Biochemist: The target is an FHA domain-containing protein from a Verrucomicrobiales bacterium, possibly just one domain of it: MFFLCIYKGKERMIEVERRQIIIGRPSSSLGHPDLNLQPDKNVSRRHARIFLKDGCYWIEDLGSRLGVLVNGLRVKDPRRVTFGDRILIGRTEVRMVSTELQK

The starting design is a 93-residue minibinder: SKKEAKKKQKELKKKLIEILKKHKGKLSEKELNRAYNIIDDLISDEFEEVVKAKGKEGKKLKEYAEKIIDALYRGDFKEALKLADKYYEILDN

In silico complex, binder last:
């Protein structure tokens, strides 16, 4: 799966091949996240996760400092996410990208 | 020395994580993650720079950090997380 990450106007495309994707910053205690959003210091080390359940992708806030927003709405409990949803983590916008649409 | 301070920092972090692991069955997954996040923030090379950058507010940050570490050492994670909320209010404003 590909993630489009936008921070301070800079775009990065990051490929992650896991069923559960930990989003955050590197931690000396816990190692590297699957989706590393450095240099955004507003992102918690264990911020959120995206996981596949019942054929759908879900996002969950893992106890982050600033929370997770999906299309402007705060995520309090795990909720469904799909390609094109605008996920805000810290000051980084994250989108799941289909391989057919990433061109 | 810088090497000696870094060694003490690593030993403190290791000890707090050992205590946290002993109590993980008493904490929700969110609480556990919040505890890992605050330990990494307070016991890092960046902490002194963060304190200096906040000026007078930096003294308050350092006081809360000490209280948080003390609470973690006692295994009082509920209190540590309450103090962490206050710490981050100061840091983020």
């Amino acid at each position: 799966m590909f993630f489009l990450c936008i921070y301070k106007g800079k775009e990065r495309m990051i490929e992650v091949e896991r069923r559960q994707i930990i989003i955050g910053r590197p931690s000396s205690s816990l190692g590297h996240p699957d989706l590393n959003l450095q240099p955004d210091k507003n992102v918690s080390r264990r911020h959120a996760r995206i996981f596949l359940k019942d054929g759908c992708y879900w996002i969950e806030d893992l106890g982050s400092r600033l929370g997770v927003l999906v299309n402007g709405l705060r995520v309090k409990d795990p909720r469904r996410v799909t390609f094109g949803d605008r996920i805000l983590i810290g000051r980084t916008e994250v989108r799941m990208v289909s391989t057919e649409l990433q061109k | 020395s810088k090497k000696e301070a870094k060694k003490k920092q690593k030993e403190l972090k290791k000890k707090l994580i050992e205590i946290l692991k002993k109590h993980k069955g008493k904490l929700s997954e969110k609480e556990l993650n919040r505890a890992y996040n605050i330990i990494d923030d307070l016991i890092s090379d960046e902490f002194e720079e963060v304190v200096k950058a906040k000026g007078k507010e930096g003294k308050k940050l350092k006081e809360y950090a000490e209280k948080i570490i003390d609470a973690l050492y006692r295994g009082d994670f509920k209190e540590a997380l309450k103090l962490a909320d206050k710490y981050y209010e100061i840091l983020d404003n």

Where do they meet?

Structural biologist: Mostly at arginine-rich target loops. Binder helix 2 lies against target R45, R46, L62 and G63, helix 1 meets target S28 and S29, and helix 5 reaches target R65. All structures and binding changes here are a model's predictions, not measurements. Each mutant is built on and compared with the best design so far, the template.

Biochemist: What does L91Q do in the binder's helix 5?

Structural biologist: It is predicted to be helpful, and becomes the template. Leucine has no consistent target contact, while glutamine just grazes target R65. A polar amide may be a better neighbour for that charged side chain.

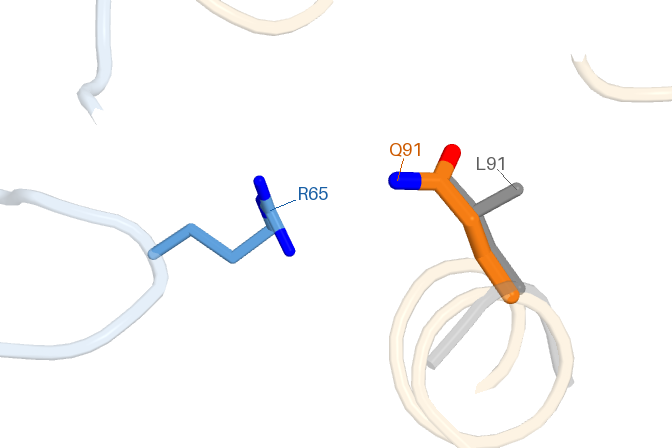
L91Q beside target R65, with the old side chain gray, the new one orange and the target blue. Here and below, any dashes link polar atoms that lie close in one sampled model; the text follows the consensus of the predictions, so the two can differ.

Biochemist: And E46W, in helix 3?

Structural biologist: Predicted affinity falls sharply. Binder E46 forms salt bridges with target R25 and R45, and with tryptophan the binder has no reliable placement. Lost charge, added bulk or both could be responsible.

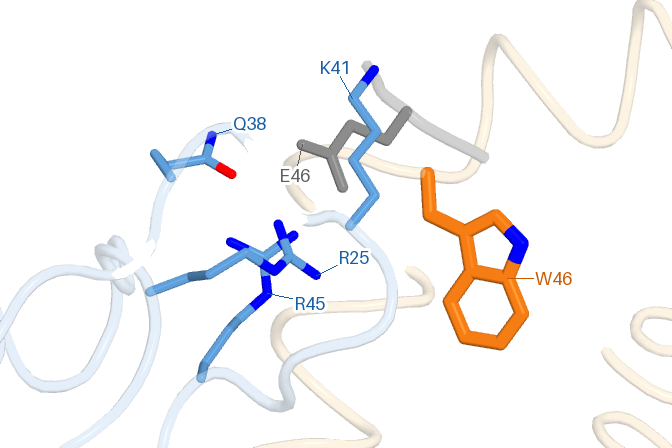
E46W laid onto the template's pose, near target R25, K41 and R45.

Biochemist: How does D92N fare in helix 5?

Structural biologist: It ranks better and joins L91Q in the template. Aspartate makes a salt bridge with target R65; asparagine hydrogen-bonds to it instead, still rests against it and also reaches target L66. Binder Q91 settles against R65, and binder N37 gains a hydrogen bond to the target's G63 backbone, though binder N33 and D40 each lose a hydrogen bond. The adjusted fit apparently outweighs the lost charge pair.

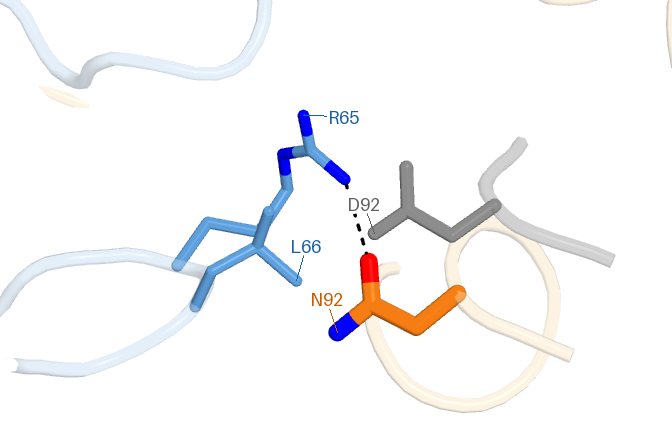
D92N with target R65 and L66.

Biochemist: What about Y88L/Q91L/N92D, all in that helix?

Structural biologist: That mutant ranks far worse, with no dependable binding arrangement. It reverses both retained substitutions and removes the tyrosine ring lying against target R65. It amounts to the starting design plus Y88L, which casts suspicion on losing the ring, though the reversions probably cost something too.

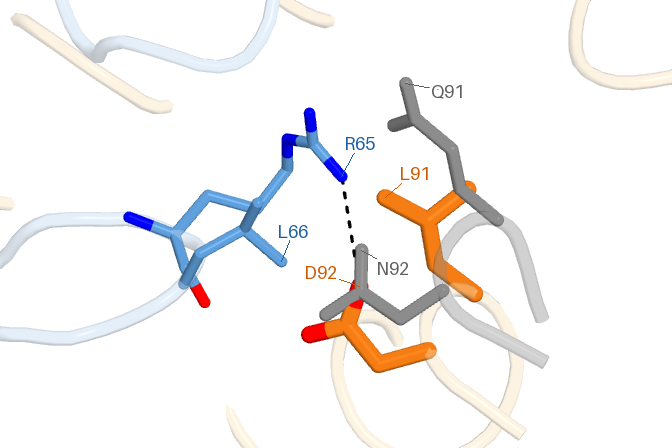
N92D and Q91L near target R65 and L66.

Biochemist: And R34K/E46Q/Y88H?

Structural biologist: It is predicted to bind far worse, and its position on the target is uncertain. The template's R34 touches target G63, its E46 pairs with target R25 and R45, and its Y88 leans on target R65. Neutralizing E46 is a plausible cause, but the effects cannot be separated.

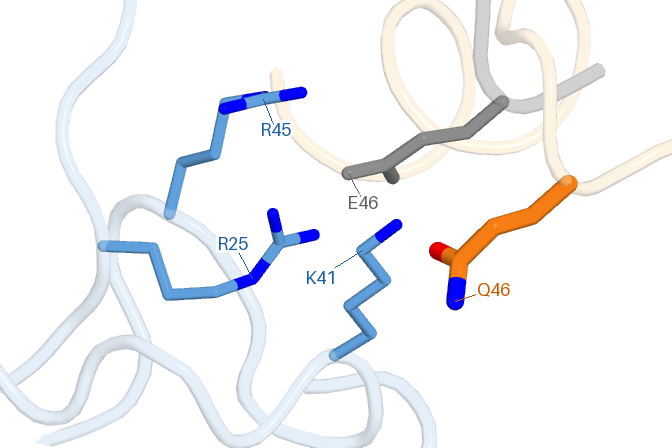
E46Q with target R25, K41 and R45.

Biochemist: What happens with N37D/E46A/Y88F?

Structural biologist: Predicted affinity falls steeply, and no convincing complex emerges. Binder N37 hydrogen-bonds to the backbone of target R46 and G63, and aspartate lacks its donor group. Alanine also removes the binder's E46 salt bridges, while phenylalanine drops a hydroxyl from the ring beside target R65. Any of these could contribute.

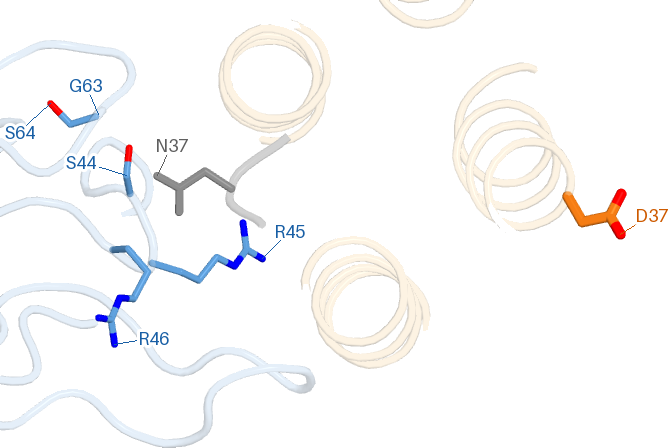
N37D laid onto the template's pose, near target R45, R46 and G63.

Biochemist: What does D40T do in helix 2?

Structural biologist: It is predicted to be very harmful. Binder D40 hydrogen-bonds to target S27 and sits against target R45; with threonine, the model cannot place the binder reliably. A neutral, branched side chain probably cannot serve both the serine and the arginine as a carboxylate does.

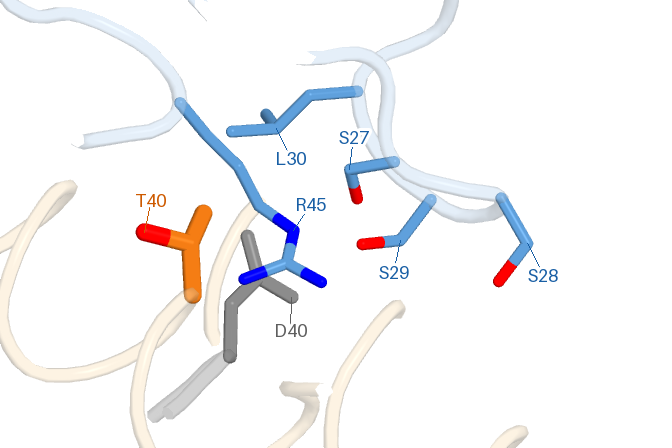
D40T among target S27, S28, S29 and R45.

Biochemist: How about K13E/I17F/Y36F, across helices 1 and 2?

Structural biologist: It ranks far worse. Binder E13 keeps the hydrogen bond to target S28 and adds one to S29, which binder F17 touches as isoleucine does. Binder F36 keeps target L30 but loses S29, and binder N33 stops packing against target R46. These modest shifts don't explain so large a drop.

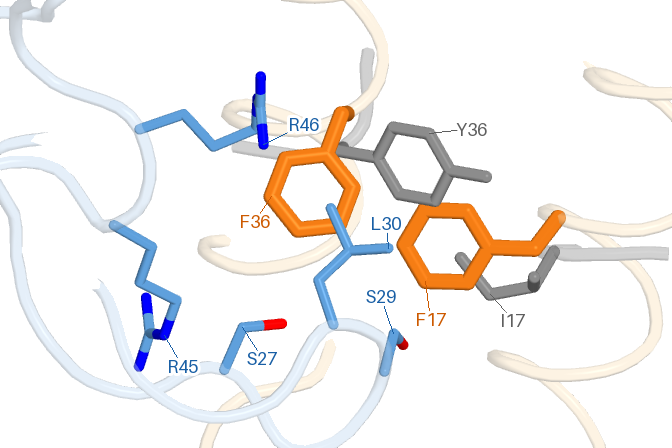
Y36F and I17F near target S27, S29 and L30.

Biochemist: And E49V, in helix 3?

Structural biologist: Predicted affinity falls a long way. Valine cannot replace the salt bridge from binder E49 to target K41, and the docking becomes uncertain. That suggests this charge pair helps position the helix.

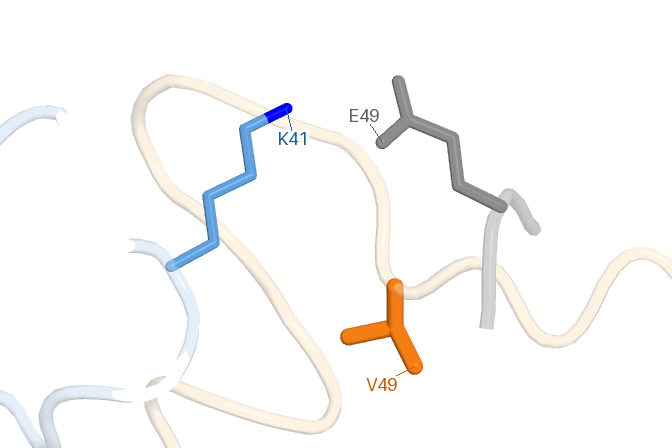
E49V laid onto the template's pose, beside target K41.

Biochemist: What of D41A, in helix 2?

Structural biologist: The mutant is predicted to bind far worse, without a trustworthy pose. Alanine removes the salt bridge from binder D41 to target R45. Binder D40 and E46 also contact that arginine in the template, but apparently cannot compensate.

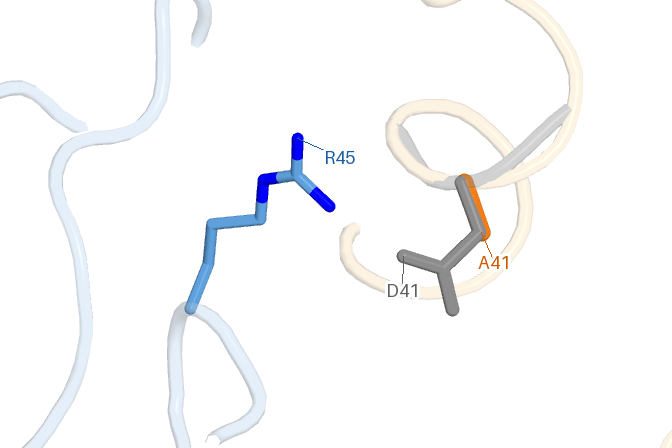
D41A laid onto the template's pose, beside target R45.

Biochemist: How does K13L do in helix 1?

Structural biologist: It ranks far worse. Lysine hydrogen-bonds to target S28, which leucine's side chain cannot do, and the binder's placement becomes doubtful. This serine-rich loop seems to prefer a polar partner here.

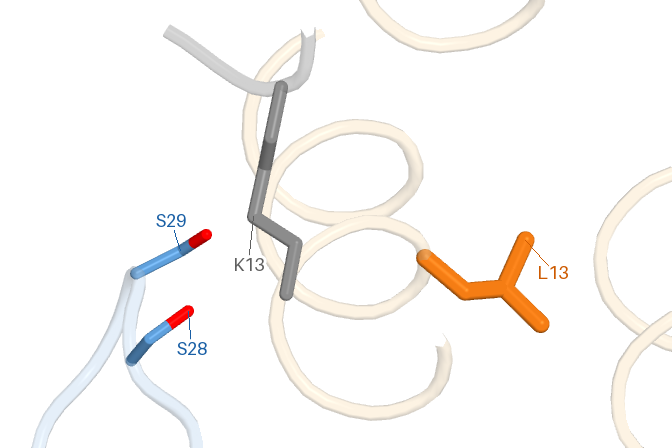
K13L laid onto the template's pose, near target S28 and S29.

Biochemist: And K13R/R34F/E46L?

Structural biologist: Together they are predicted to be very harmful, leaving no well-defined complex. Arginine keeps the positive charge near target S28, phenylalanine puts a ring where binder R34 meets target G63, and leucine removes the acid facing target R25 and R45. That fits the other E46 mutants without isolating a cause.

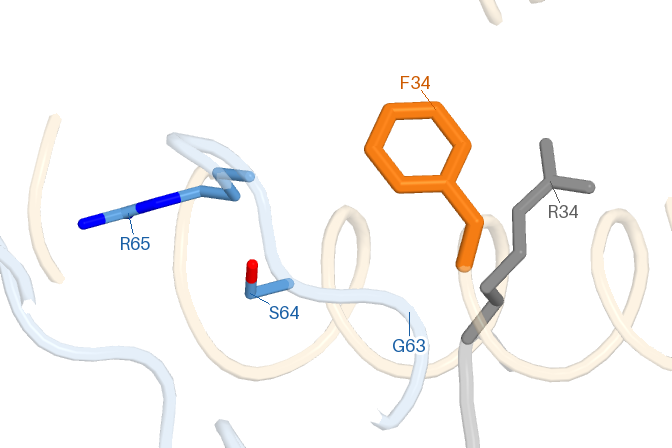
R34F with target G63, S64 and R65.

Biochemist: What about R34L alone, in helix 2?

Structural biologist: Predicted affinity falls sharply, and the model settles on no clear pose. The arginine's only contact is packing against target G63, which hardly explains such a loss.

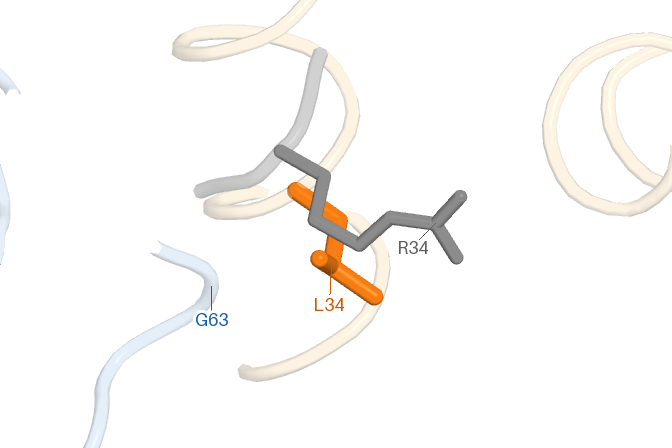
R34L beside target G63.

Biochemist: And R34I?

Structural biologist: It is predicted to be harmless, ranking about level, so the template keeps R34. Isoleucine preserves the contact with target G63, though binder Y36 loses target S29. Positive charge therefore seems dispensable here. Since leucine fares so differently, shape may matter, perhaps where the side chain branches.

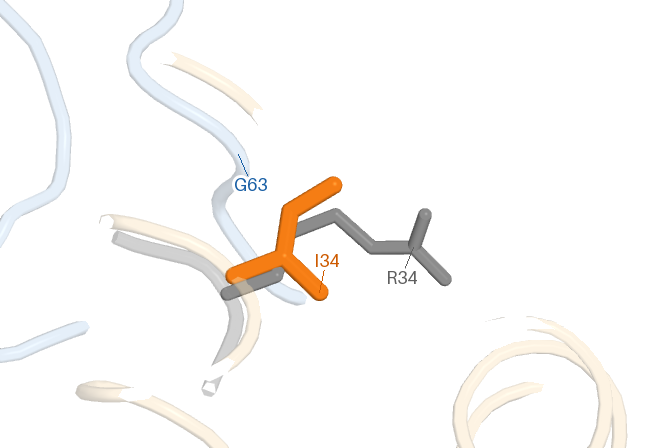
R34I beside target G63.

Biochemist: What does Y88F do by itself?

Structural biologist: It ranks worse. The ring still lies against target R65, while target S29 gains a hydrogen bond from binder D40 and loses its contact with binder Y36. The hydroxyl seems useful, although no specific contact shows why.

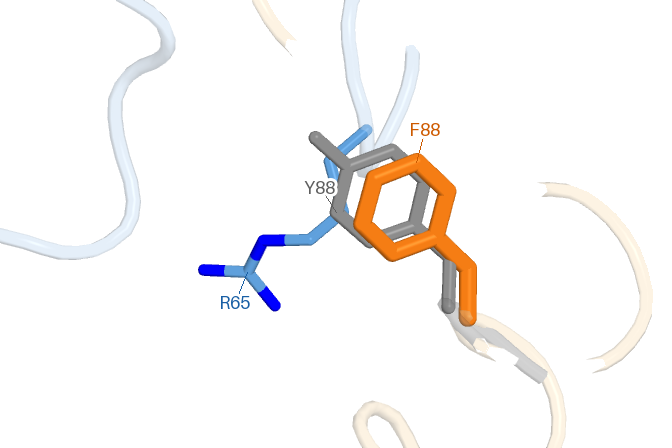
Y88F beside target R65.

Biochemist: How does E49R fare?

Structural biologist: It is predicted to bind far worse. The salt bridge to target K41 gives way to neighbouring positive charges, and packing is lost between binder N33 and target R46, and between binder N92 and target L66. Taken with E49V, this suggests the acid itself matters, with repulsion an added burden.

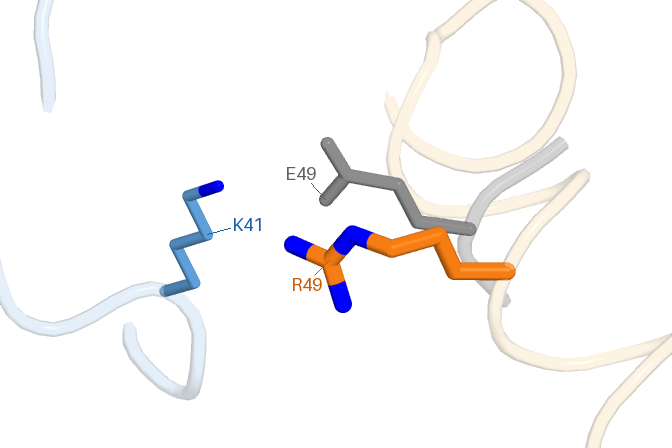
E49R beside target K41.

Biochemist: What about N37K, in helix 2?

Structural biologist: It is predicted to be very harmful, with no secure placement. Asparagine fits against target R46 and bonds to the backbone there and at G63. A long, positive lysine probably suits neither that spacing nor the nearby arginines.

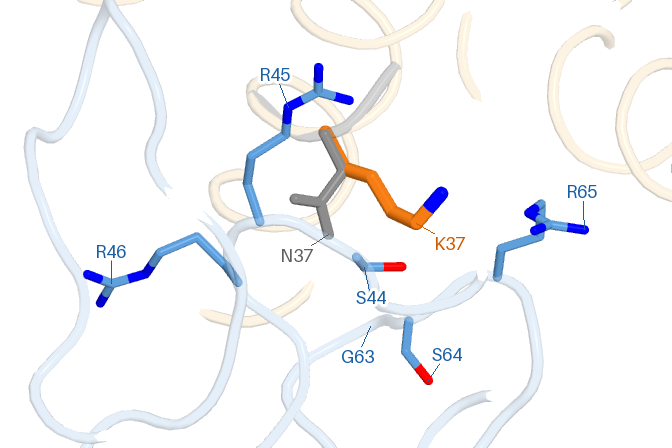
N37K laid onto the template's pose, near target R45, R46, G63 and R65.

Biochemist: And N37S?

Structural biologist: That also ranks far worse, and the pose is again unreliable. Serine is small and polar, so excess bulk or charge cannot be the whole story at this position. It may be too short to reproduce the amide's bonds to the target backbone.

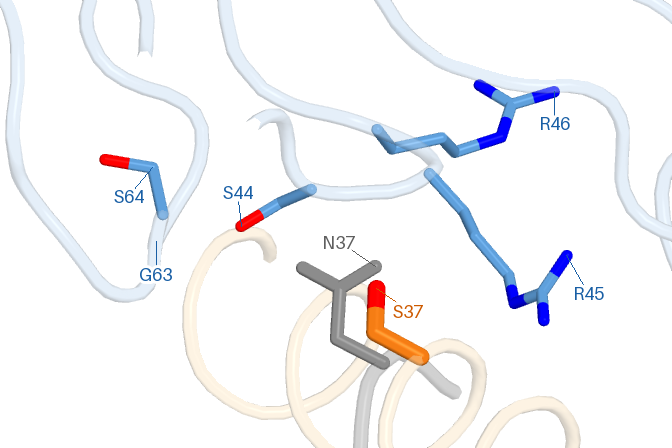
N37S near target R45, R46 and G63.

Biochemist: What happens with N33I/I43F/A84Q, in helices 2 and 5?

Structural biologist: Predicted affinity rises, and this becomes the template. Binder I33 gives up asparagine's hydrogen bond to target R46 but still nestles against R46 and L62, whose hydrocarbon portions may suit it. Binder positions 43 and 84 have no persistent target contact before or after.

Nearby, binder E29 gains a salt bridge with target R49. Binder K30 leaves target G63 for a salt bridge with target E60 and a hydrogen bond to the D61 backbone, while binder N37 loses its bond to G63. The new charge pairs may explain the gain, but no single substitution can be credited.

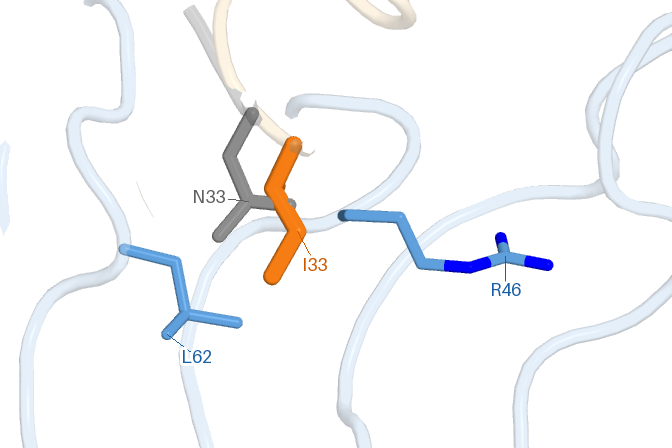
N33I with target R46 and L62.

Biochemist: Which design is best overall?

Structural biologist: The one carrying N33I/I43F/A84Q/L91Q/D92N, which has a confidently modelled interface and is predicted to bind far better than the start: SKKEAKKKQKELKKKLIEILKKHKGKLSEKELIRAYNIIDDLFSDEFEEVVKAKGKEGKKLKEYAEKIIDALYRGDFKEALKLQDKYYEIQNN

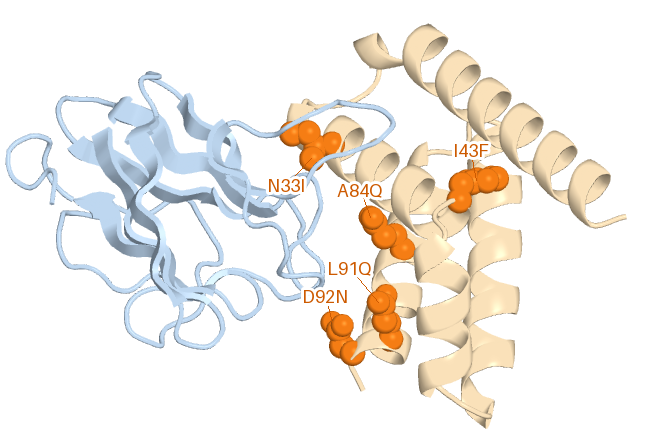
The final complex, with the target pale blue, the binder pale orange and side chains that differ from the start as orange spheres.

Biochemist: So what does this target want from a binder?

Structural biologist: The predictions favor acids facing its basic loops: binder D40, D41 and E46 around target R45, with E46 also reaching R25. They favor keeping binder E49 too, although its bridge to target K41 is not among the final contacts. Binder N37 suits the target's R46 backbone, and binder K13 suits target S28. Around target R65, the preferred binder set is neutral and polar: Y88, Q91 and N92. In the best design, binder I33 covers target R46 and L62, while binder E29 and K30 pair with target R49 and E60.

They argue against removing the acids at binder positions 40, 41, 46 and 49, lengthening or shortening N37, dropping the Y88 hydroxyl, or putting leucine at 13 or 34. At 34, either arginine or isoleucine is predicted to fit against the target's G63.